# Varying an antibody against Cx9C motif-containing protein 4

The starting design is an antibody Fv whose loops lie across helices and neighbouring loops of mitochondrial Cx9C motif-containing protein 4 from Saccharomycetaceae.

Target: MAQQTPSCKPQACAIQNCLFSNNYNESRCDQAINDLYRCCEKFYKETNSKGVTPCCPKPDLLRTKMTQRGLQEE

Starting design: VH: QVQLVQSGAEVKKPGASVKVSCKGSGYTSTDYRIHWVRQAPGQRLEWIGVIGFKKGETRYNQKFKGRVTLTVDISASTAYMELSSLRSEDTAVYYCARQGISDQKDIIWGQGTLVTVSS VL: DVVMTQSPLSLPVTPGEPASISCRSSQSFEDGYRTNRLNWYLQKPGQSPQLLIYGVSDRASGVPDRFSGSGSGTDFTLKISRVEAEDVGVYYCMQSMTPPNTFGQGTKVEIK

Predicted complex (target, then binder):
């Protein structure tokens, strides 16, 4: 179950699938976007912000985006 | 073995239509999309559109809207691209490509179908 | 439409030497959730395109370690650490973050 570093590729795929199904209307895909950001937050915590993945925004941008959406946890 | 087999080469006159088929084999899932891409001689690849194989939802490149129709026949595991009102600049190799919904690396290309439009 | 611009368009190489191909997009992809849907394809002579790299930097199945992708924003790079004779063909970048999907012009890699 618990692994070392999470892969956020499934969450990235889910966003594209949601956009495809919703005529690229981003407002209908908020849950998938939030799921990606939560996965990315875990990824950076587990790699001490030293990991790199194209599935995730860079750490500073991730914080900005999560704060804007009210997703940041303590 | 999983593969996509496309219909054979076509020679058409301007104003005609062509319908290219793309049959999947070695695979029974419907959780994928079929992209259509063409390549005119000496030119870059050009995306035509995509169809979801299970539900038939489509997205078209606006350049081709009104002239292209994508369809699927689930029972035959086959996707189709029909291009109407052909012009000489539509001469190209037409490819289908299957993309898995859950895995970005799950991409398989057909062998290509040459469509030649000449008067 | 997002324009993808490759450089160089022709790349003669000697086997065993490195090669580098640039791809620049007309639109930045650092929006936080659609970034980095940038793929690289190789079209060998007389063949269909084949996926090399997806998601900017992930190698497709069976693609050797000598291929690597990188980049962000508007600037992306494919590197081949040591070119082999079987690597000849035309390399394309493609973006799929915003429809329509669009390809670069292609970079023809050939043995000199």
């Amino acid at each position: 179950m618990a692994q070392q570093t999470p892969s956020c590729k499934p969450q990235a795929c889910a966003i594209q699938n949601c956009l495809f199904s919703n005529n690229y209307n981003e407002s209908r895909c908020d849950q998938a976007i939030n799921d990606l950001y939560r996965c990315c937050e875990k990824f950076y915590k587990e790699t001490n912000s030293k990991g790199v993945t194209p599935c995730c925004p860079k750490p500073d941008l991730l914080r900005t985006k999560m704060t804007q959406r009210g997703l940041q946890e303590e | 073995q999983v593969q996509l087999v496309q219909s054979g080469a076509e020679v058409k006159k301007p104003g005609a239509s062509v319908k290219v088929s793309c049959k999947g084999s070695g695979y029974t899932s419907t959780d994928y999309r079929i992209h259509w891409v063409r390549q005119a001689p000496g030119q870059r690849l050009e995306w035509i559109g995509v169809i979801g194989f299970k539900k038939g939802e489509t997205r078209y490149n606006q350049k081709f809207k009104g002239r292209v129709t994508l369809t699927v026949d689930i029972s035959a595991s086959t996707a189709y691209m029909e291009l109407s009102s052909l012009r000489s600049e539509d001469t190209a190799v037409y490819y289908c490509a299957r993309q898995g919904i859950s895995d970005q690396k799950d991409i398989i290309w057909g062998q290509g179908t040459l469509v030649t439009v000449s008067s | 439409d997002v324009v993808m611009t490759q450089s160089p368009l022709s790349l003669p190489v000697t086997p065993g030497e490195p090669a580098s191909i640039s791809c620049r997009s007309s639109q930045s992809f650092e929006d936080g959730y659609r970034t980095n849907r940038l793929n690289w394809y190789l079209q060998k002579p007389g063949q269909s395109p084949q996926l090399l790299i997806y998601g900017v930097s992930d190698r497709a199945s069976g693609v050797p370690d000598r291929f690597s992708g990188s980049g962000s924003g508007t600037d992306f790079t494919l590197k081949i650490s040591r070119v082999e004779a079987e690597d000849v063909g035309v390399y394309y970048c493609m973006q799929s973050m915003t429809p329509p999907n669009t390809f670069g012009q292609g970079t023809k890699v050939e043995i000199k």

VH gathers around target F20 and N17, while VL reaches target K9, Y24, P54 and a patch around I15 and I33. Binder residues are marked VH or VL and numbered sequentially along each chain, not by an antibody scheme. All structures here, and all verdicts on binding, come from computation rather than measurement. Each round modifies the incumbent, the best design so far.

## Round 1: VL P to A at position 99

Problem: VL P99 rests against target Y24. What happens with alanine there?

Solution: Computed binding goes down, and the variant cannot be placed reliably. Proline's ring probably shapes the loop as well as meeting the tyrosine.

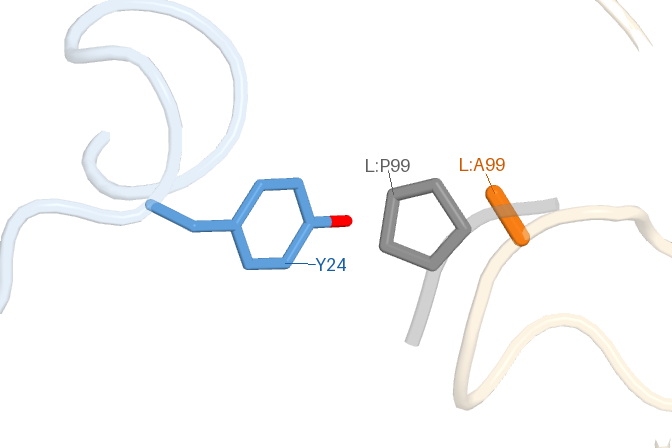
VL P to A at position 99 beside target Y24, with the old side chain gray, the new one orange and the target blue. Dashes in these pictures mark polar contacts in a single prediction; the text counts only contacts that most of the models share.

## Round 2: VH R to T at position 33

Problem: VH R33 hydrogen-bonds to target N17 and lies against both it and F20. How does threonine compare?

Solution: The modelled interaction gets much weaker, with no dependable pose. Short, neutral threonine likely lacks the reach and charge this site favors.

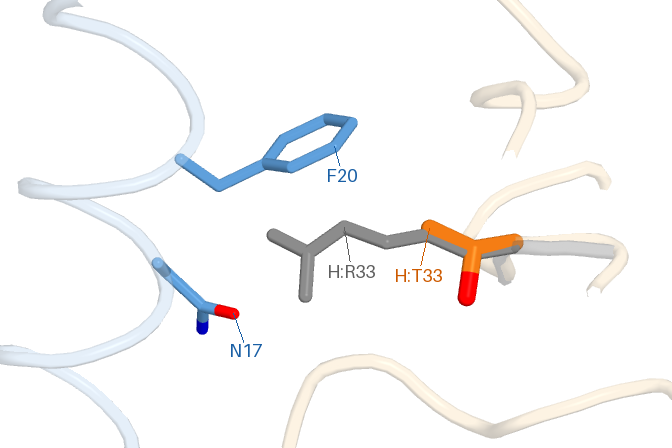
VH R to T at position 33, overlaid on the earlier pose, with target N17 and F20.

## Round 3: VH R to H at position 33

Problem: What if histidine replaces VH R33 beside target N17 and F20?

Solution: This substitution is predicted to impair binding, and its contacts are uncertain. Histidine can hydrogen-bond, but being shorter and mostly uncharged may count against it.

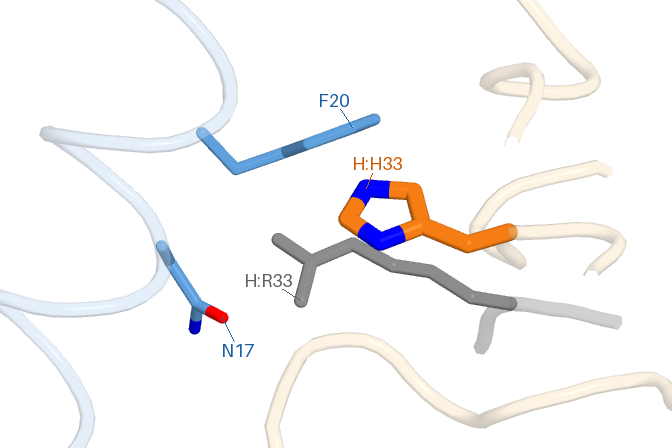
VH R to H at position 33, with target N17 and F20.

## Round 4: VL P to Y at position 99

Problem: How does tyrosine fare where VL P99 meets target Y24?

Solution: It is expected to reduce affinity sharply, and no trustworthy pose emerges. Smaller and larger replacements both lose, suggesting that proline's particular shape matters.

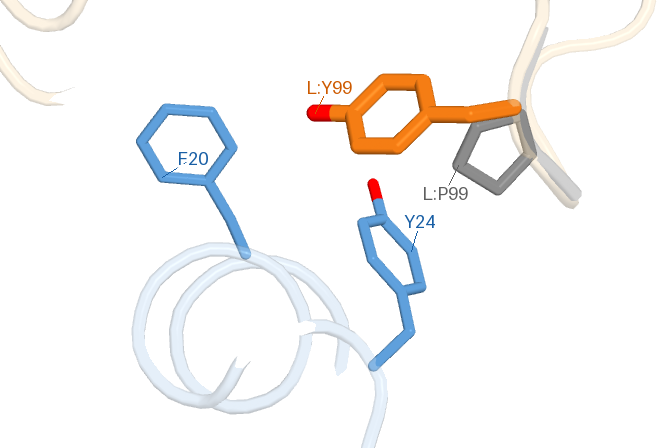
VL P to Y at position 99, overlaid on the earlier pose, with target F20 and Y24.

## Round 5: VH R to K at position 59

Problem: VH R59 leans on target F20 and hydrogen-bonds to its backbone. What does lysine do?

Solution: Computed binding goes up, and this variant replaces the start as incumbent. VH K59 hydrogen-bonds to target N23 and touches Y24, so its slimmer tip may fit that loop better.

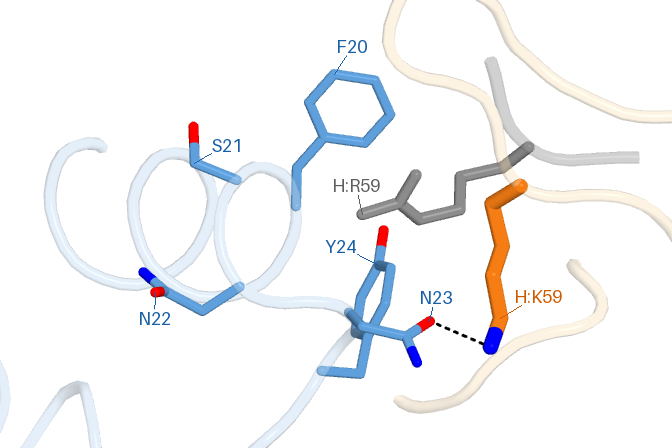
VH R to K at position 59, with target F20 through Y24.

## Round 6: VH I to T at position 51

Problem: VH I51 only grazes target F20. What follows from threonine here?

Solution: The modelled interaction gets weaker. VH T51 makes no lasting target contact, and VH K59 shifts from target Y24 to F20. Isoleucine may support the loop from within.

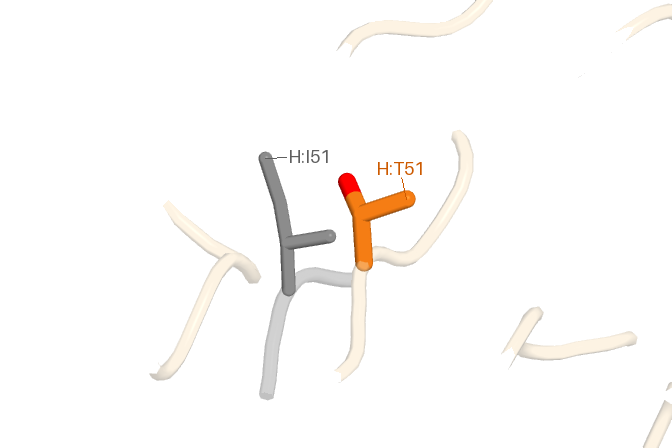
VH I to T at position 51, with no target residue near enough to draw.

## Round 7: VL D to K at position 58

Problem: VL D58 forms a salt bridge with target K9. What is the effect of lysine?

Solution: Computed binding drops steeply, leaving the pose unresolved. The likely cause is that repulsion replaces attraction to target K9.

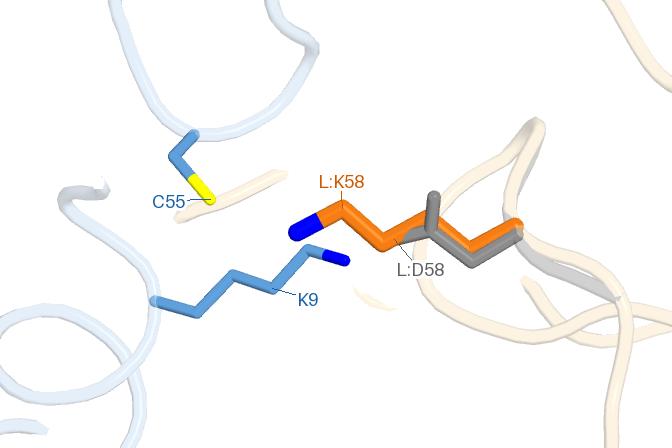
VL D to K at position 58, overlaid on the earlier pose, with target K9 and C55.

## Round 8: VH D to P at position 103, VL N to E at position 36

Problem: VH D103 brushes target C13, while VL N36 sits against target P54 and C55. How do proline and glutamate, respectively, perform?

Solution: Together they are predicted to diminish binding greatly, and give no reliable structure. Proline could distort its loop or glutamate could crowd the target, but the effects cannot be separated.

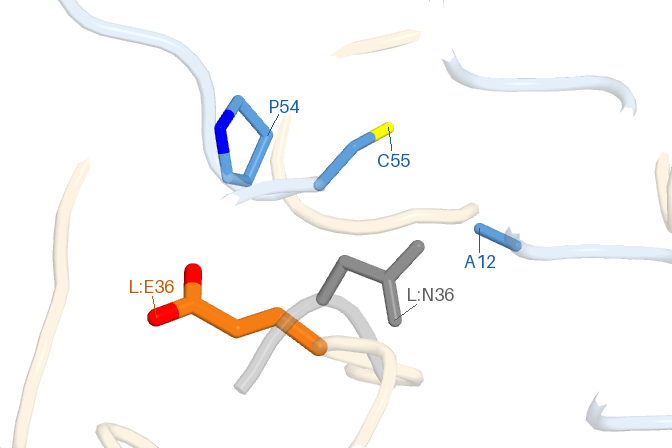
VL N to E at position 36, with target A12, P54 and C55.

## Round 9: VH R to Y at position 33

Problem: VH R33 still hydrogen-bonds to target N17 and touches F20. What about tyrosine?

Solution: Tyrosine is expected to reduce affinity. It keeps both contacts, so they do not explain the loss. The missing positive charge might.

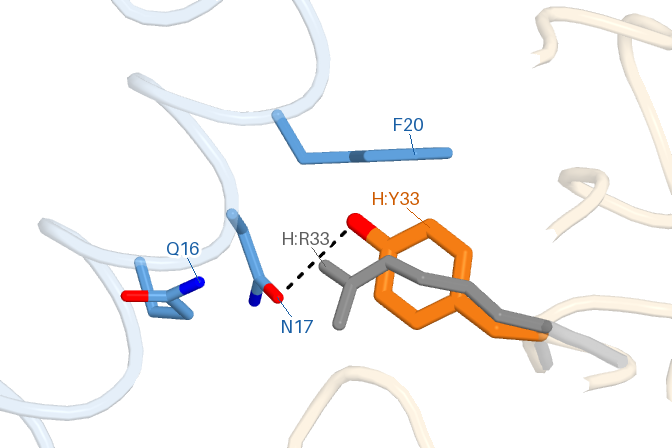
VH R to Y at position 33, with target Q16, N17 and F20.

## Round 10: VH R to F at position 33

Problem: And if phenylalanine takes the place of VH R33 at target N17 and F20?

Solution: The modelled interaction becomes far weaker, with no settled pose. Lacking both charge and tyrosine's hydroxyl, phenylalanine presumably suits the polar target N17 poorly.

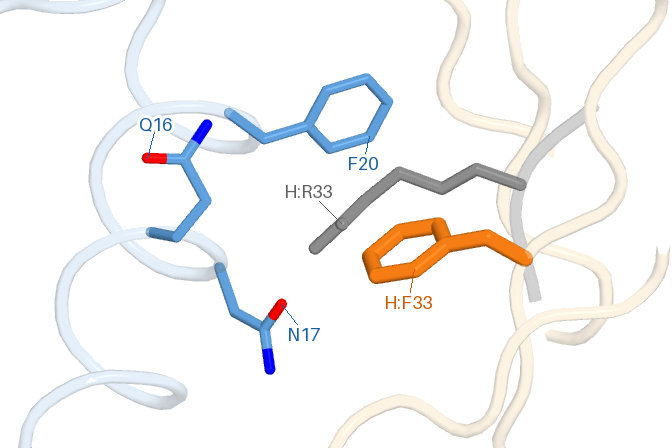
VH R to F at position 33, with target Q16, N17 and F20.

## Round 11: VL Y to E at position 54

Problem: Framework residue VL Y54 makes only glancing contact with target K9. What does glutamate change?

Solution: It is predicted to boost binding and joins VH K59 in the incumbent. VL E54 forms a salt bridge with target K9, the probable source of the gain. VH Q104 also picks up contact with target C13 and a hydrogen bond to N17.

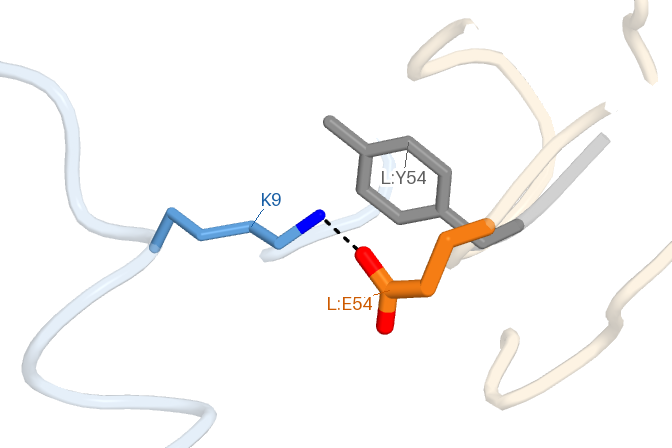
VL Y to E at position 54, with target K9.

## Round 12: VH R to K at position 33, VL N to D at position 36

Problem: VH R33 engages target N17 and F20, while VL N36 touches target P54 and hydrogen-bonds to its backbone. What comes of lysine and aspartate, respectively?

Solution: The modelled interaction gets stronger, and both are carried forward. VH K33 keeps only the target F20 contact, and VL D36 lies against target P54 and C55. VL T35 now hydrogen-bonds to the target P54 backbone, and VH I101 settles against target N17.

VL D31 no longer sits near the like-charged target E26, which may help, although it loses a backbone hydrogen bond to target Y37 and VL R34 loses its salt bridge to target E26. This round alone cannot credit either substitution.

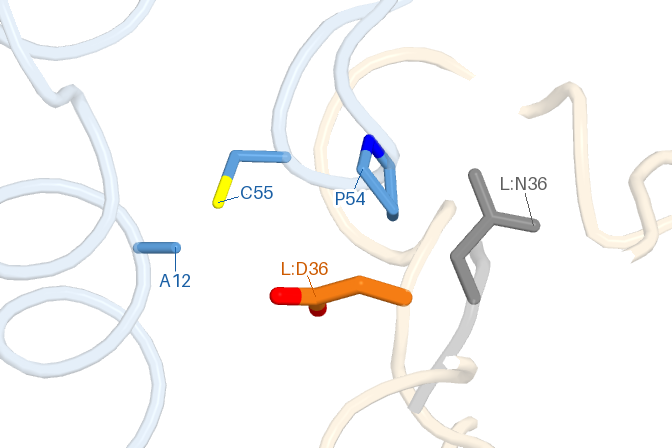
VL N to D at position 36, with target A12, P54 and C55.

## Round 13: VH K to R at position 59, VH Q to P at position 104

Problem: VH K59 contacts target Y24, and VH Q104 contacts target C13. How do arginine and proline, respectively, compare?

Solution: Computed binding falls a long way. Both contacts persist and so offer no explanation. Arginine already trailed lysine in round 5, and proline may add backbone strain.

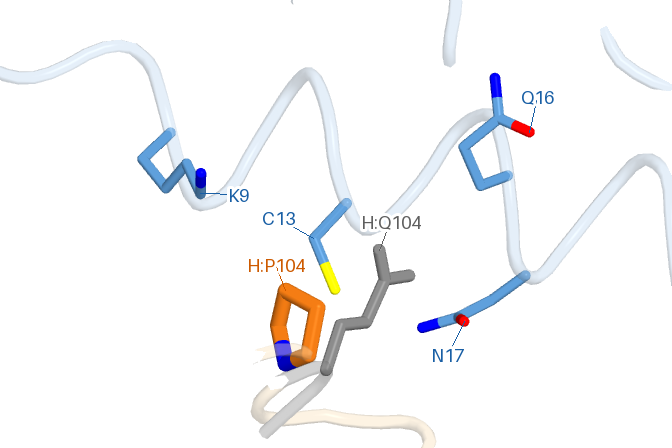
VH Q to P at position 104, with target K9, C13, Q16 and N17.

## Round 14: VH K to R at position 33

Problem: VH K33 rests on target F20. What if arginine returns?

Solution: Computed binding stays about level, so the incumbent keeps lysine. Arginine restores the hydrogen bond to target N17 without evident benefit. Either long, positive side chain seems to serve, which points to VL D36 as the source of the gain in round 12.

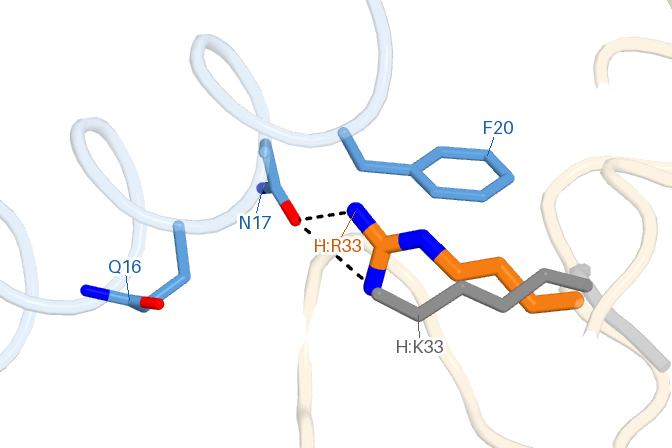
VH K to R at position 33, with target Q16, N17 and F20.

## Round 15: VH Q to S at position 104, VL Y to G at position 33

Problem: VH Q104 touches target C13, while VL Y33 covers target I15, E26 and I33 and hydrogen-bonds to E26. What do serine and glycine, respectively, bring?

Solution: The pair is predicted to impair binding severely, and the pose is uncertain. Losing tyrosine's broad contact is a plausible cause, though serine may contribute.

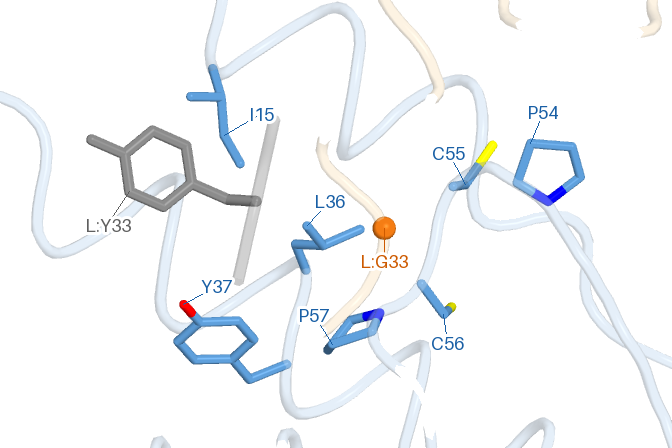
VL Y to G at position 33, overlaid on the earlier pose, with target I15, L36, Y37 and P54 through P57.

## Round 16: VL D to T at position 36, VL E to Y at position 54

Problem: VL D36 meets target P54 and C55, and VL E54 pairs with target K9. What happens with threonine and tyrosine, respectively?

Solution: Expected affinity is much reduced, and no clear placement emerges. Tyrosine cannot form the salt bridge, which probably accounts for some of the loss. Threonine's share is unknown.

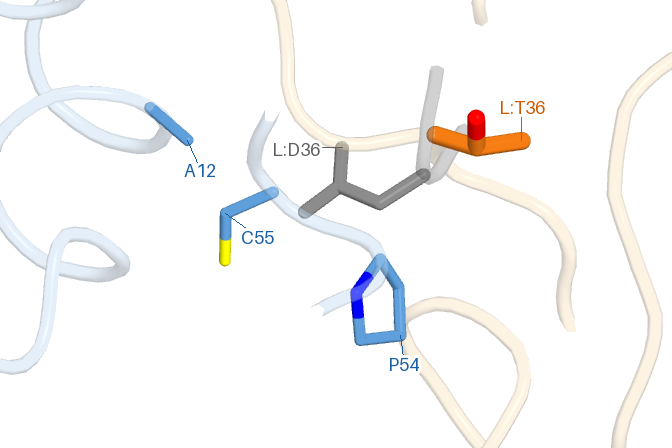
VL D to T at position 36, overlaid on the earlier pose, with target A12, P54 and C55.

## What this target wants from a binder

The best design is the incumbent from round 12, with a confidently modelled interface and far stronger predicted binding than the start. In VH it carries R to K at positions 33 and 59. In VL it carries N to D at position 36 and Y to E at position 54.

Final design: VH: QVQLVQSGAEVKKPGASVKVSCKGSGYTSTDYKIHWVRQAPGQRLEWIGVIGFKKGETKYNQKFKGRVTLTVDISASTAYMELSSLRSEDTAVYYCARQGISDQKDIIWGQGTLVTVSS VL: DVVMTQSPLSLPVTPGEPASISCRSSQSFEDGYRTDRLNWYLQKPGQSPQLLIEGVSDRASGVPDRFSGSGSGTDFTLKISRVEAEDVGVYYCMQSMTPPNTFGQGTKVEIK

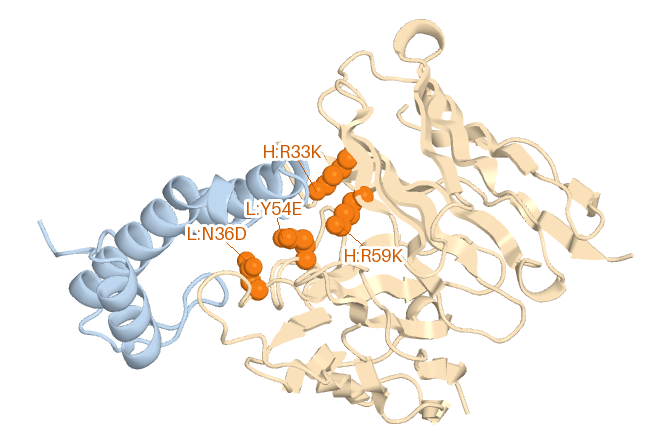
The final complex, with the target pale blue, the binder pale orange and side chains that differ from the start as orange spheres.

The predictions favor acidic side chains at VL 54 and 58, facing target K9. Around target F20 and Y24, they favor lysine or arginine at VH 33, lysine at VH 59 and proline at VL 99, with isoleucine at VH 51 as likely support. Aspartate appears preferred at VL 36, beside target P54 and C55. VL Y33 on the target I15 and I33 patch and VH Q104 on target C13 look worth keeping, though both are changed only in pairs.

The predictions argue against positive charge at VL 58, short or aromatic side chains at VH 33, and replacing VL P99. Less certainly, they also disfavor proline at VH 103 or 104.